Nanobody design against a DSP-PTPase phosphatase

Our target is a DSP-PTPase phosphatase fused to an NAD+ kinase domain-containing protein, from Pseudomonadota, possibly just one domain of it: MGDPIDIPNWYRLDDQLTTSGQPSGEQLAAIAALGVRDVINLALHDHPRALPDEAATVAALGMRYIHIPVVFDAPTTADFERFCAAMADRGTRPVHVHCIVNARVSAFLYRYRREVLGWDEAQARPALDAIWRPGGVWARFIGDTARAELPHQMMATPPQT

Our starting nanobody, numbered sequentially like the target, is: QVQLVESGGGLVQPGGSLRLSCAASGSDFDYSDFGWYRQAPGKQRELVAHINRVGQGNYADSVKGRFTISRDNAKNTVYLQMNSLKPEDTAVYYCNESRLSFSGGSDDGELTTVSWGQGTQVTVSS

Computed backbone of the complex, before any changes:
């Protein structure tokens, strides 16, 4: 039983925690087949790439759906607190966390691992760096003051001089 | 500009093995995901194996347990080890590189193809 091949920006953090961009209905069925019990979606339902009626699709597959709509240019402490509550409430149930391209999710999980699980930078950073280099509001959200005035990046592009 | 060059294809009997290589020229190899796609005559191109930048590989059901994708970041090369080959594996195999992009300043990124290779033919026949 292997992980799905075609879900956007799929990234497995451990046996109980998988992440991705927006899955389709068929891809959610593949996620359920892995034994996932909880789906946390951080994207807005009105995004053009969002899955229509995702809550109904997830419920029909026997999984619990948690929607925490995080506005991409305005993540809040309240958003993070809801995420932390959802992560705690799952207990030992396998969880899948997604947004549109895994950018929000990777930042939320980085902060969660640093602030809630007490992981150091070396432990927490690789999963974030595998997805993107947050700038602006997302750099501030994760406590990276050095990048707070820089744009988001996918690749390590040197600053222009 | 990134260029991807596939090699290692050929003619093999059923049950045989081949190892495909995809050599990338470009300094950004470490920040990319790679995929192997295949296209048989008269069929649509299908993704058969994908590897993310930290080395996690995923596979189509039709090749699980027989194919292994790997990457060597020091050599800028992606590999597809194909074992227990079947006639239905006959196809042109293409290497694909993709990245997340934030072009246009939008609040969401987009996964985009950076490059495709030209392909290498794999033929499995008795």
């Amino acid at each position: 039983m292997g992980d799905p091949i075609d879900i956007p920006n799929w990234y497995r953090l451990d046996d109980q925690l998988t992440t991705s961009g927006q899955p389709s209905g068929e891809q959610l069925a593949a996620i359920a087949a892995l034994g996932v019990r909880d789906v946390i979606n951080l994207a807005l339902h009105d995004h053009p790439r969002a899955l229509p009626d995702e809550a109904a699709t997830v419920a029909a597959l026997g999984m619990r759906y948690i929607h925490i709509p995080v506005v991409f240019d305005a993540p809040t402490t309240a958003d993070f607190e809801r995420f932390c509550a959802a992560m705690a409430d799952r207990g030992t149930r396998p969880v899948h966390v997604h947004c549109i391209v895994n950018a929000r999710v990777s930042a939320f999980l980085y902060r969660y691992r640093r602030e809630v699980l007490g992981w150091d930078e070396a432990q927490a950073r690789p999963a974030l760096d595998a997805i993107w280099r947050p700038g602006g509001v997302w750099a501030r959200f994760i406590g990276d003051t050095a990048r707070a005035e820089l744009p988001h990046q996918m690749m390590a592009t040197p600053p222009q001089t | 500009q990134v260029q991807l060059v596939e090699s290692g294809g050929g003619l093999v009997q059923p049950g045989g093995s081949l190892r495909l290589s995809c050599a990338a020229s470009g300094s950004d190899f470490d920040y990319s995901d790679f995929g192997w796609y295949r296209q048989a005559p008269g069929k649509q191109r299908e993704l058969v194996a994908h590897i993310n930048r930290v080395g996690q590989g995923n596979y189509a059901d039709s090749v699980k347990g027989r194919f292994t994708i790997s990457r060597d970041n020091a050599k800028n090369t992606v590999y597809l080890q194909m074992n227990s080959l079947k006639p239905e594996d006959t196809a042109v195999y293409y290497c694909n590189e993709s990245r997340l992009s934030f072009s246009g300043g939008s609040d969401d990124g987009e996964l985009t193809t950076v490059s495709w290779g030209q392909g290498t033919q794999v033929t499995v026949s008795s």

Every structure and effect we discuss is predicted, and none is measured.

1. We begin with R53G. The binder's Arg53, in CDR2, hydrogen-bonds to the backbone of target Ala130 and rests against Ala130 and Met154. What happens to predicted binding is that it falls sharply. The variant cannot be placed reliably on the target, which suggests that this long side chain is an anchor.

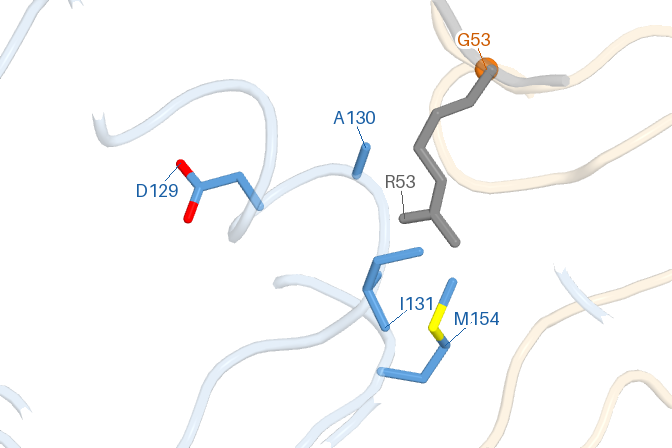
R53G overlaid on the earlier pose near target Ala130 and Met154, with the old side chain gray, the new residue orange and the target blue. These views use one predicted model apiece and draw its polar contacts as dashes; only those that persist from model to model count as bonds in the text.

2. Next come N58H, F102E, S106N and E110T. Asn58 in CDR2 touches target Ile5. In CDR3, Phe102 lies against target Trp132, His152 and Gln153, Ser106 has no lasting partner, and Glu110 grazes target Arg49 and Val101. Against the current lead, predicted binding is judged far worse. No dependable pose emerges. Trading an aromatic ring for a charge may be costly, but we cannot separate the mutations.

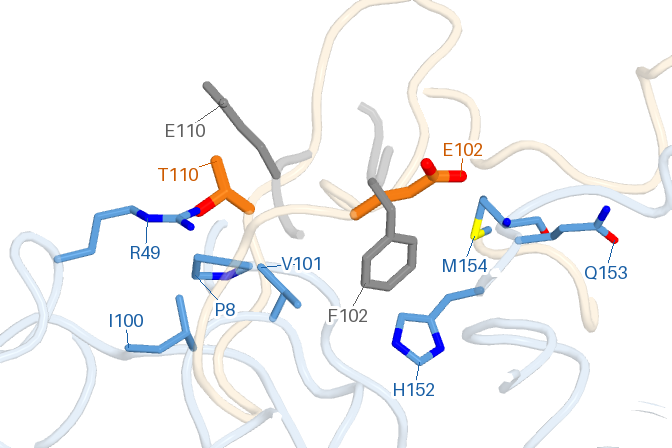
F102E and E110T overlaid on the earlier pose near target Arg49, Val101, His152 and Gln153.

3. Now take D107S, where the CDR3 aspartate sits against target Phe72. If we apply it, binding is expected to go up. Ser107 only brushes target Phe72 and Asp73, while binder Phe102 reaches Phe72 and binder Arg53 gains a hydrogen bond to the target's Ile131 backbone. Removing a negative charge near Asp73 probably helps the loop settle. This becomes the current lead.

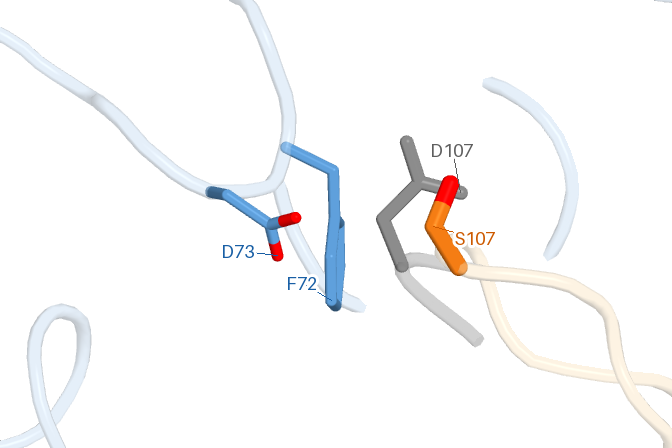
D107S beside target Phe72 and Asp73.

4. Y31Q replaces a CDR1 tyrosine that leans on target Met155 and Ala156. The variant gives roughly equal predicted affinity. Glutamine still touches Met155 and hydrogen-bonds to its backbone, but binder Arg53 loses a hydrogen bond to target Asn9. These changes may cancel, and we keep tyrosine.

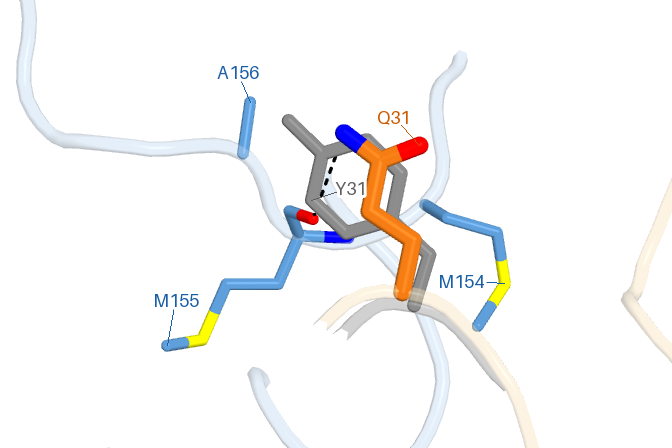
Y31Q beside target Met155 and Ala156.

5. Consider Y31H, Q56G, S107G and D108T together. We have just met binder Tyr31 and Ser107. Gln56 in CDR2 hydrogen-bonds to the backbone of target Arg12. Asp108 in CDR3 hydrogen-bonds to target His47, touches Ile100 and forms a salt bridge with Arg104. Predicted affinity is severely compromised. The complex has no trustworthy pose. Losing the salt bridge and loosening the loops with glycine are both plausible causes, though neither is isolated.

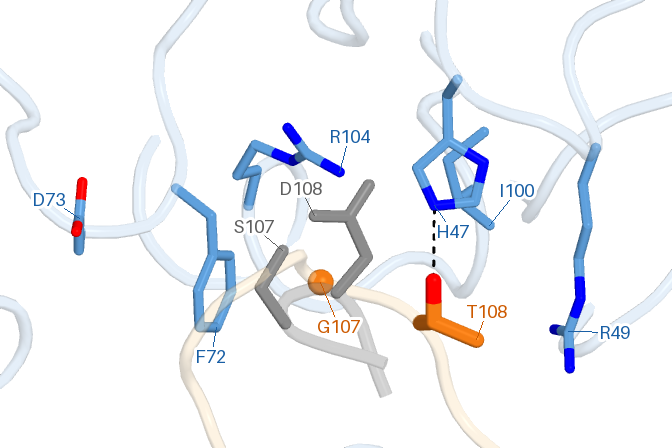
D108T and S107G near target His47, Phe72, Asp73 and Arg104.

6. V54W enlarges a CDR2 valine that contacts target Tyr11 and Ala130. The substitution reduces modelled affinity. Tryptophan keeps both partners, hydrogen-bonds to Tyr11 and reaches target Ile131, yet binder Arg53 loses its bond to the Ile131 backbone. The bulky ring may disturb its neighbour, so extra contact need not help.

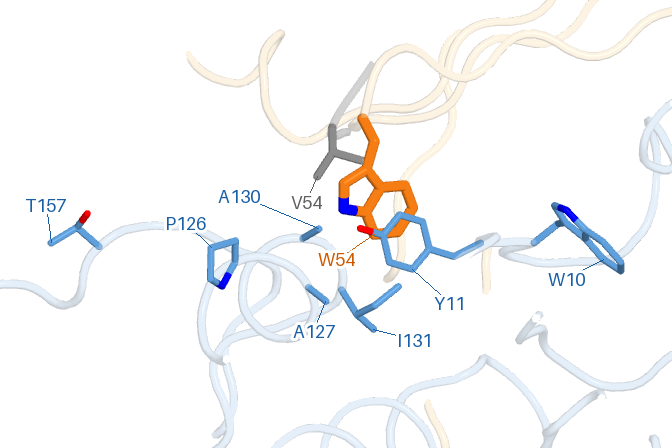
V54W among target Tyr11, Ala130 and Ile131.

7. L100N alters a CDR3 leucine nestled against target Val101, Ile131 and Met154. Here predicted binding drops steeply. Asparagine hydrogen-bonds to target Asn9 but retains only Met154 of the old partners. Binder Arg53 also loses its bond to Ile131, and binder Val54 leaves target Ala130. A polar amide seems a poor substitute on this greasy patch.

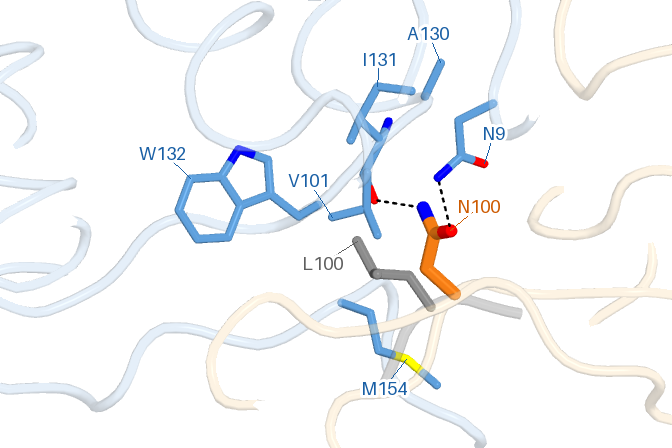
L100N near target Asn9, Val101, Ile131 and Met154.

8. With D30Q we change a CDR1 aspartate that just skims target Ala156 and Thr157. Compared with the current lead, computed binding is about equivalent. Glutamine finds no stable partner, so this peripheral position apparently contributes little. Asp30 stays.

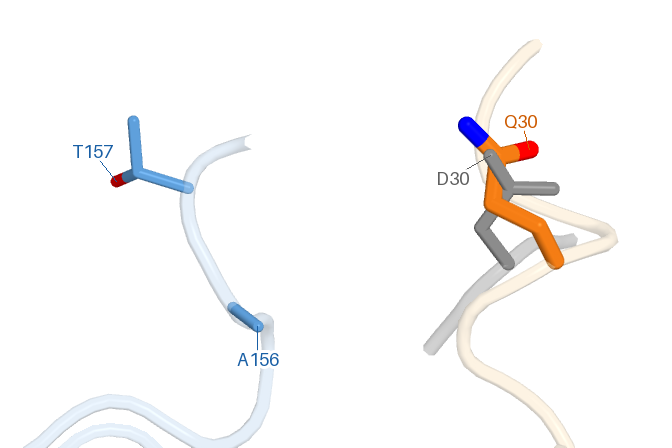
D30Q near target Ala156 and Thr157.

9. Now we combine N52D, R53P, G55S and L111N. In CDR2, Asn52 lightly touches target Trp10 and Tyr11, Arg53 hydrogen-bonds to target Asn9 and the Ala130 and Ile131 backbone, and Gly55 makes no regular contact. Leu111 in CDR3 rests on target Pro8 and Asn9. Apply these, and binding is expected to go far down. The pose becomes uncertain. Losing Arg53 could suffice, as variant 1 suggests, but the others may contribute.

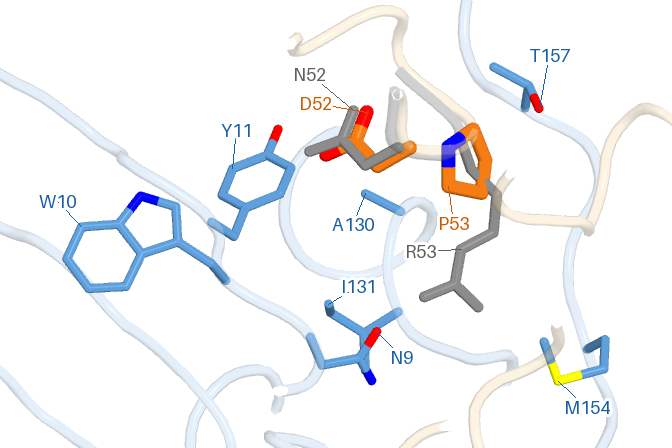
R53P and N52D overlaid on the earlier pose near target Asn9, Trp10, Tyr11 and Ala130.

10. N58K changes the CDR2 asparagine lying against target Ile5. This variant brings a large loss of predicted affinity. Lysine keeps Ile5 and adds target Trp10, while binder Phe102 loses touch with target Ala103. A charge may sit badly beside these nonpolar residues, but the contacts do not explain so large an effect.

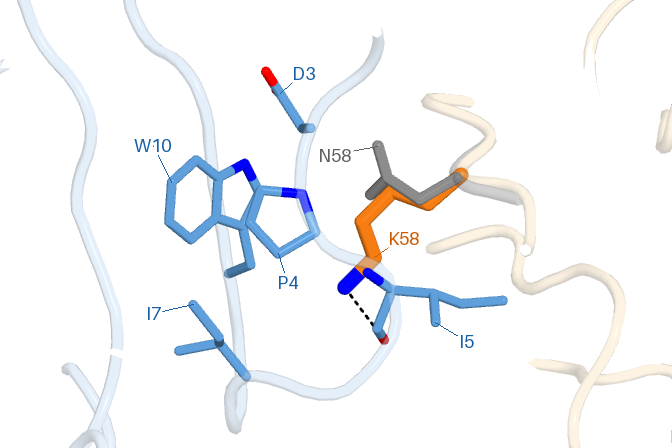
N58K near target Ile5 and Trp10.

11. G109A adds a methyl group to a CDR3 glycine whose backbone hydrogen-bonds to target Arg49. Modelled affinity comes out badly compromised. That bond disappears, and alanine merely brushes target Phe72, Ile100 and Val101. Binder Asp108 loses its hydrogen bond to target His47, Phe102 its contact with target Ala103, and Arg53 its bond to target Ile131. The loop probably needs a backbone shape, or a close fit, that glycine allows.

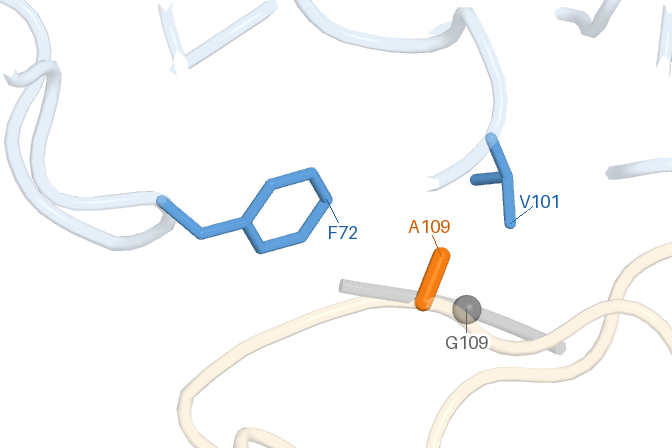
G109A near target Phe72 and Val101.

12. L100R returns us to the binder leucine on target Val101, Ile131 and Met154. The substitution greatly reduces predicted affinity. No convincing pose is found. As with asparagine, the likely problem is a polar group on a hydrophobic surface.

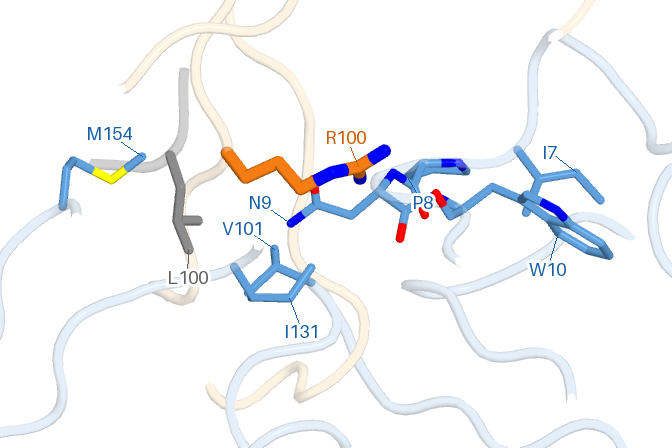
L100R overlaid on the earlier pose near target Val101, Ile131 and Met154.

13. L111I swaps the CDR3 leucine on target Pro8 and Asn9 for its isomer. What happens is that predicted binding rises. Isoleucine has the same partners, so the contacts offer no explanation, though branching nearer the backbone might steady the loop. We carry it into the current lead.

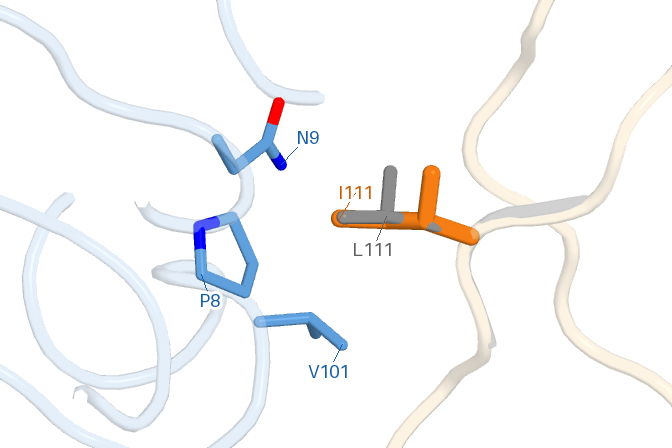
L111I beside target Pro8, Asn9 and Val101.

14. E110D shortens the CDR3 glutamate that grazes target Arg49 and Val101. Set against the current lead, predicted binding is much the same. Aspartate does form a salt bridge with Arg49, but the cost of shedding water may offset the attraction. We retain Glu110.

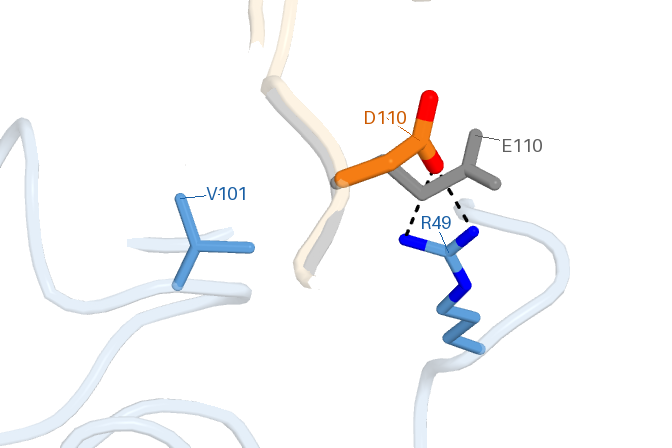
E110D near target Arg49 and Val101.

15. R53D reverses the charge of the CDR2 arginine, which now hydrogen-bonds to target Asn9 and the Ala130 backbone and touches Met154. If we make this change, binding is expected to fall heavily. Aspartate keeps only Met154. Binder Val54 leaves target Tyr11 and Gln56 loses its bond to target Arg12, although framework Asp61 picks up target Gly2. Like glycine and proline, aspartate lacks arginine's reach and side-chain hydrogen-bond donors, which probably hold CDR2 in place.

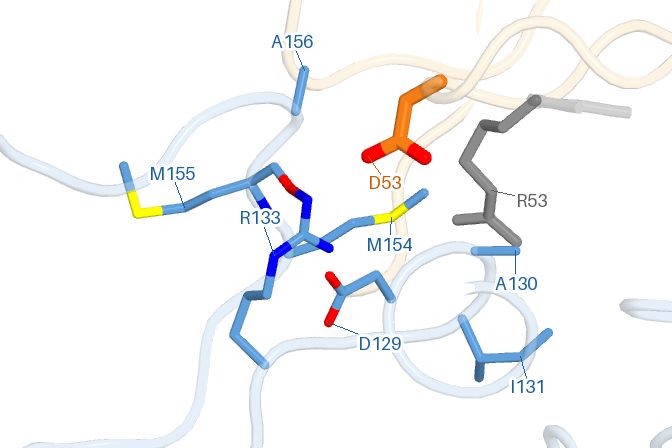
R53D near target Asp129, Ala130 and Met154.

16. Take D33T, Q56R, S106D and T113D. Asp33 in CDR1 skims target Asn9, Gln56 bonds to the target's Arg12 backbone, and Ser106 and Thr113 in CDR3 have no lasting partners. The variant yields a gain in predicted affinity. Arg56 keeps the backbone bond and adds packing and a hydrogen bond with target Tyr11. Asp106 hydrogen-bonds to target His47 and forms a salt bridge with Arg49, while Thr33 and Asp113 make no steady contact. Binder His50 also engages target Ile5. In exchange, binder Arg53 loses its Ala130 bond and nears the like-charged target Arg133, Val54 leaves Tyr11, and Leu100 leaves Met154. The new polar contacts plausibly help, but no mutation can be credited alone. All four join the current lead.

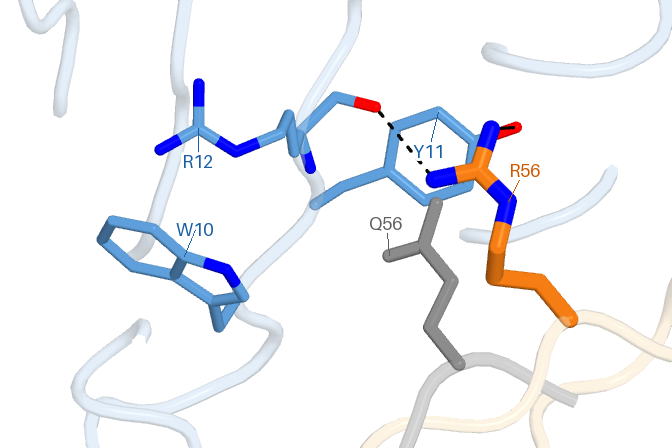
Q56R beside target Trp10, Tyr11 and Arg12.

17. Consider L100Y, F102D, S107R and G109P, all in CDR3. Leu100 now touches target Val101 and Trp132 and makes a backbone hydrogen bond to Gln153. Phe102 lies among target Phe72, Ala103, Trp132, His152 and Gln153. Ser107 brushes target Phe72 and Asp73, and Gly109 bonds to target Arg49. Predicted affinity is deeply compromised. The variant has no reliable pose. Positions 100 and 109 have each been sensitive alone, and the Phe102 ring is gone too, so several causes are possible.

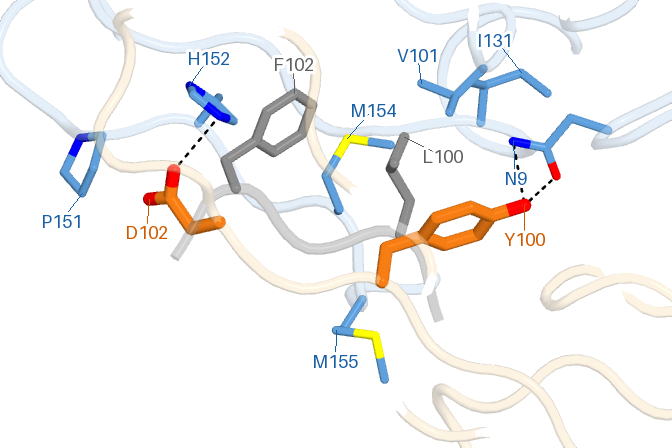
L100Y and F102D overlaid on the earlier pose near target Val101, Ile131, His152 and Met154.

The best design is variant 16, carrying D33T, Q56R, S106D, D107S, L111I and T113D. Its interface is confidently modelled, and it is predicted to bind far better than the starting nanobody.

Its sequence is: QVQLVESGGGLVQPGGSLRLSCAASGSDFDYSTFGWYRQAPGKQRELVAHINRVGRGNYADSVKGRFTISRDNAKNTVYLQMNSLKPEDTAVYYCNESRLSFSGGDSDGEITDVSWGQGTQVTVSS

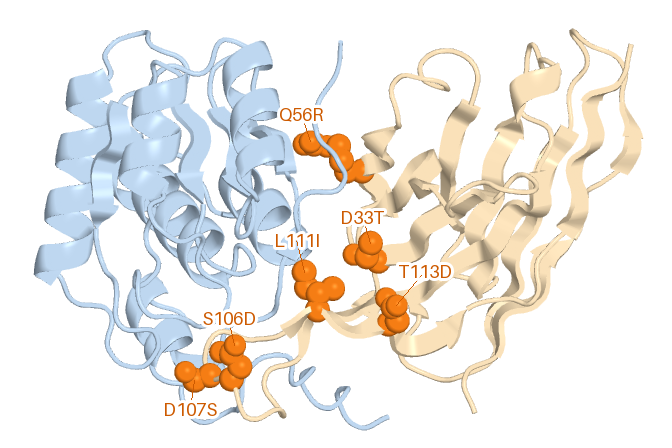
The final complex, with the target pale blue, the binder pale orange and side chains that differ from the start as orange spheres.

So what does this target want? In CDR3, the predictions favor hydrophobic side chains: Leu100 against target Val101 and Trp132, Ile111 on target Pro8 and Asn9, and Phe102 between target Phe72, Trp132 and His152, though Phe102 is never changed alone. They favor glycine at 109 and a small, neutral serine at 107. Binder Asp106 and Asp108 complement target His47, Arg49 and Arg104, but their individual worth is untested.

In CDR2, the predictions favor Arg53, which in the final model bonds to target Gln153 and the Asp129 backbone, with a compact Val54 beside it. Arg56 on target Tyr11 and Arg12 belongs to a favorable combination, and Asn58 stays against target Ile5. Binder positions 30, 31 and 110 tolerate the single changes tried.

The predictions argue against removing Arg53, putting polar groups at 100, adding bulk at 54 or 109, and placing lysine at 58. They also warn us that a new hydrogen bond or salt bridge may gain nothing, especially when it costs contacts elsewhere.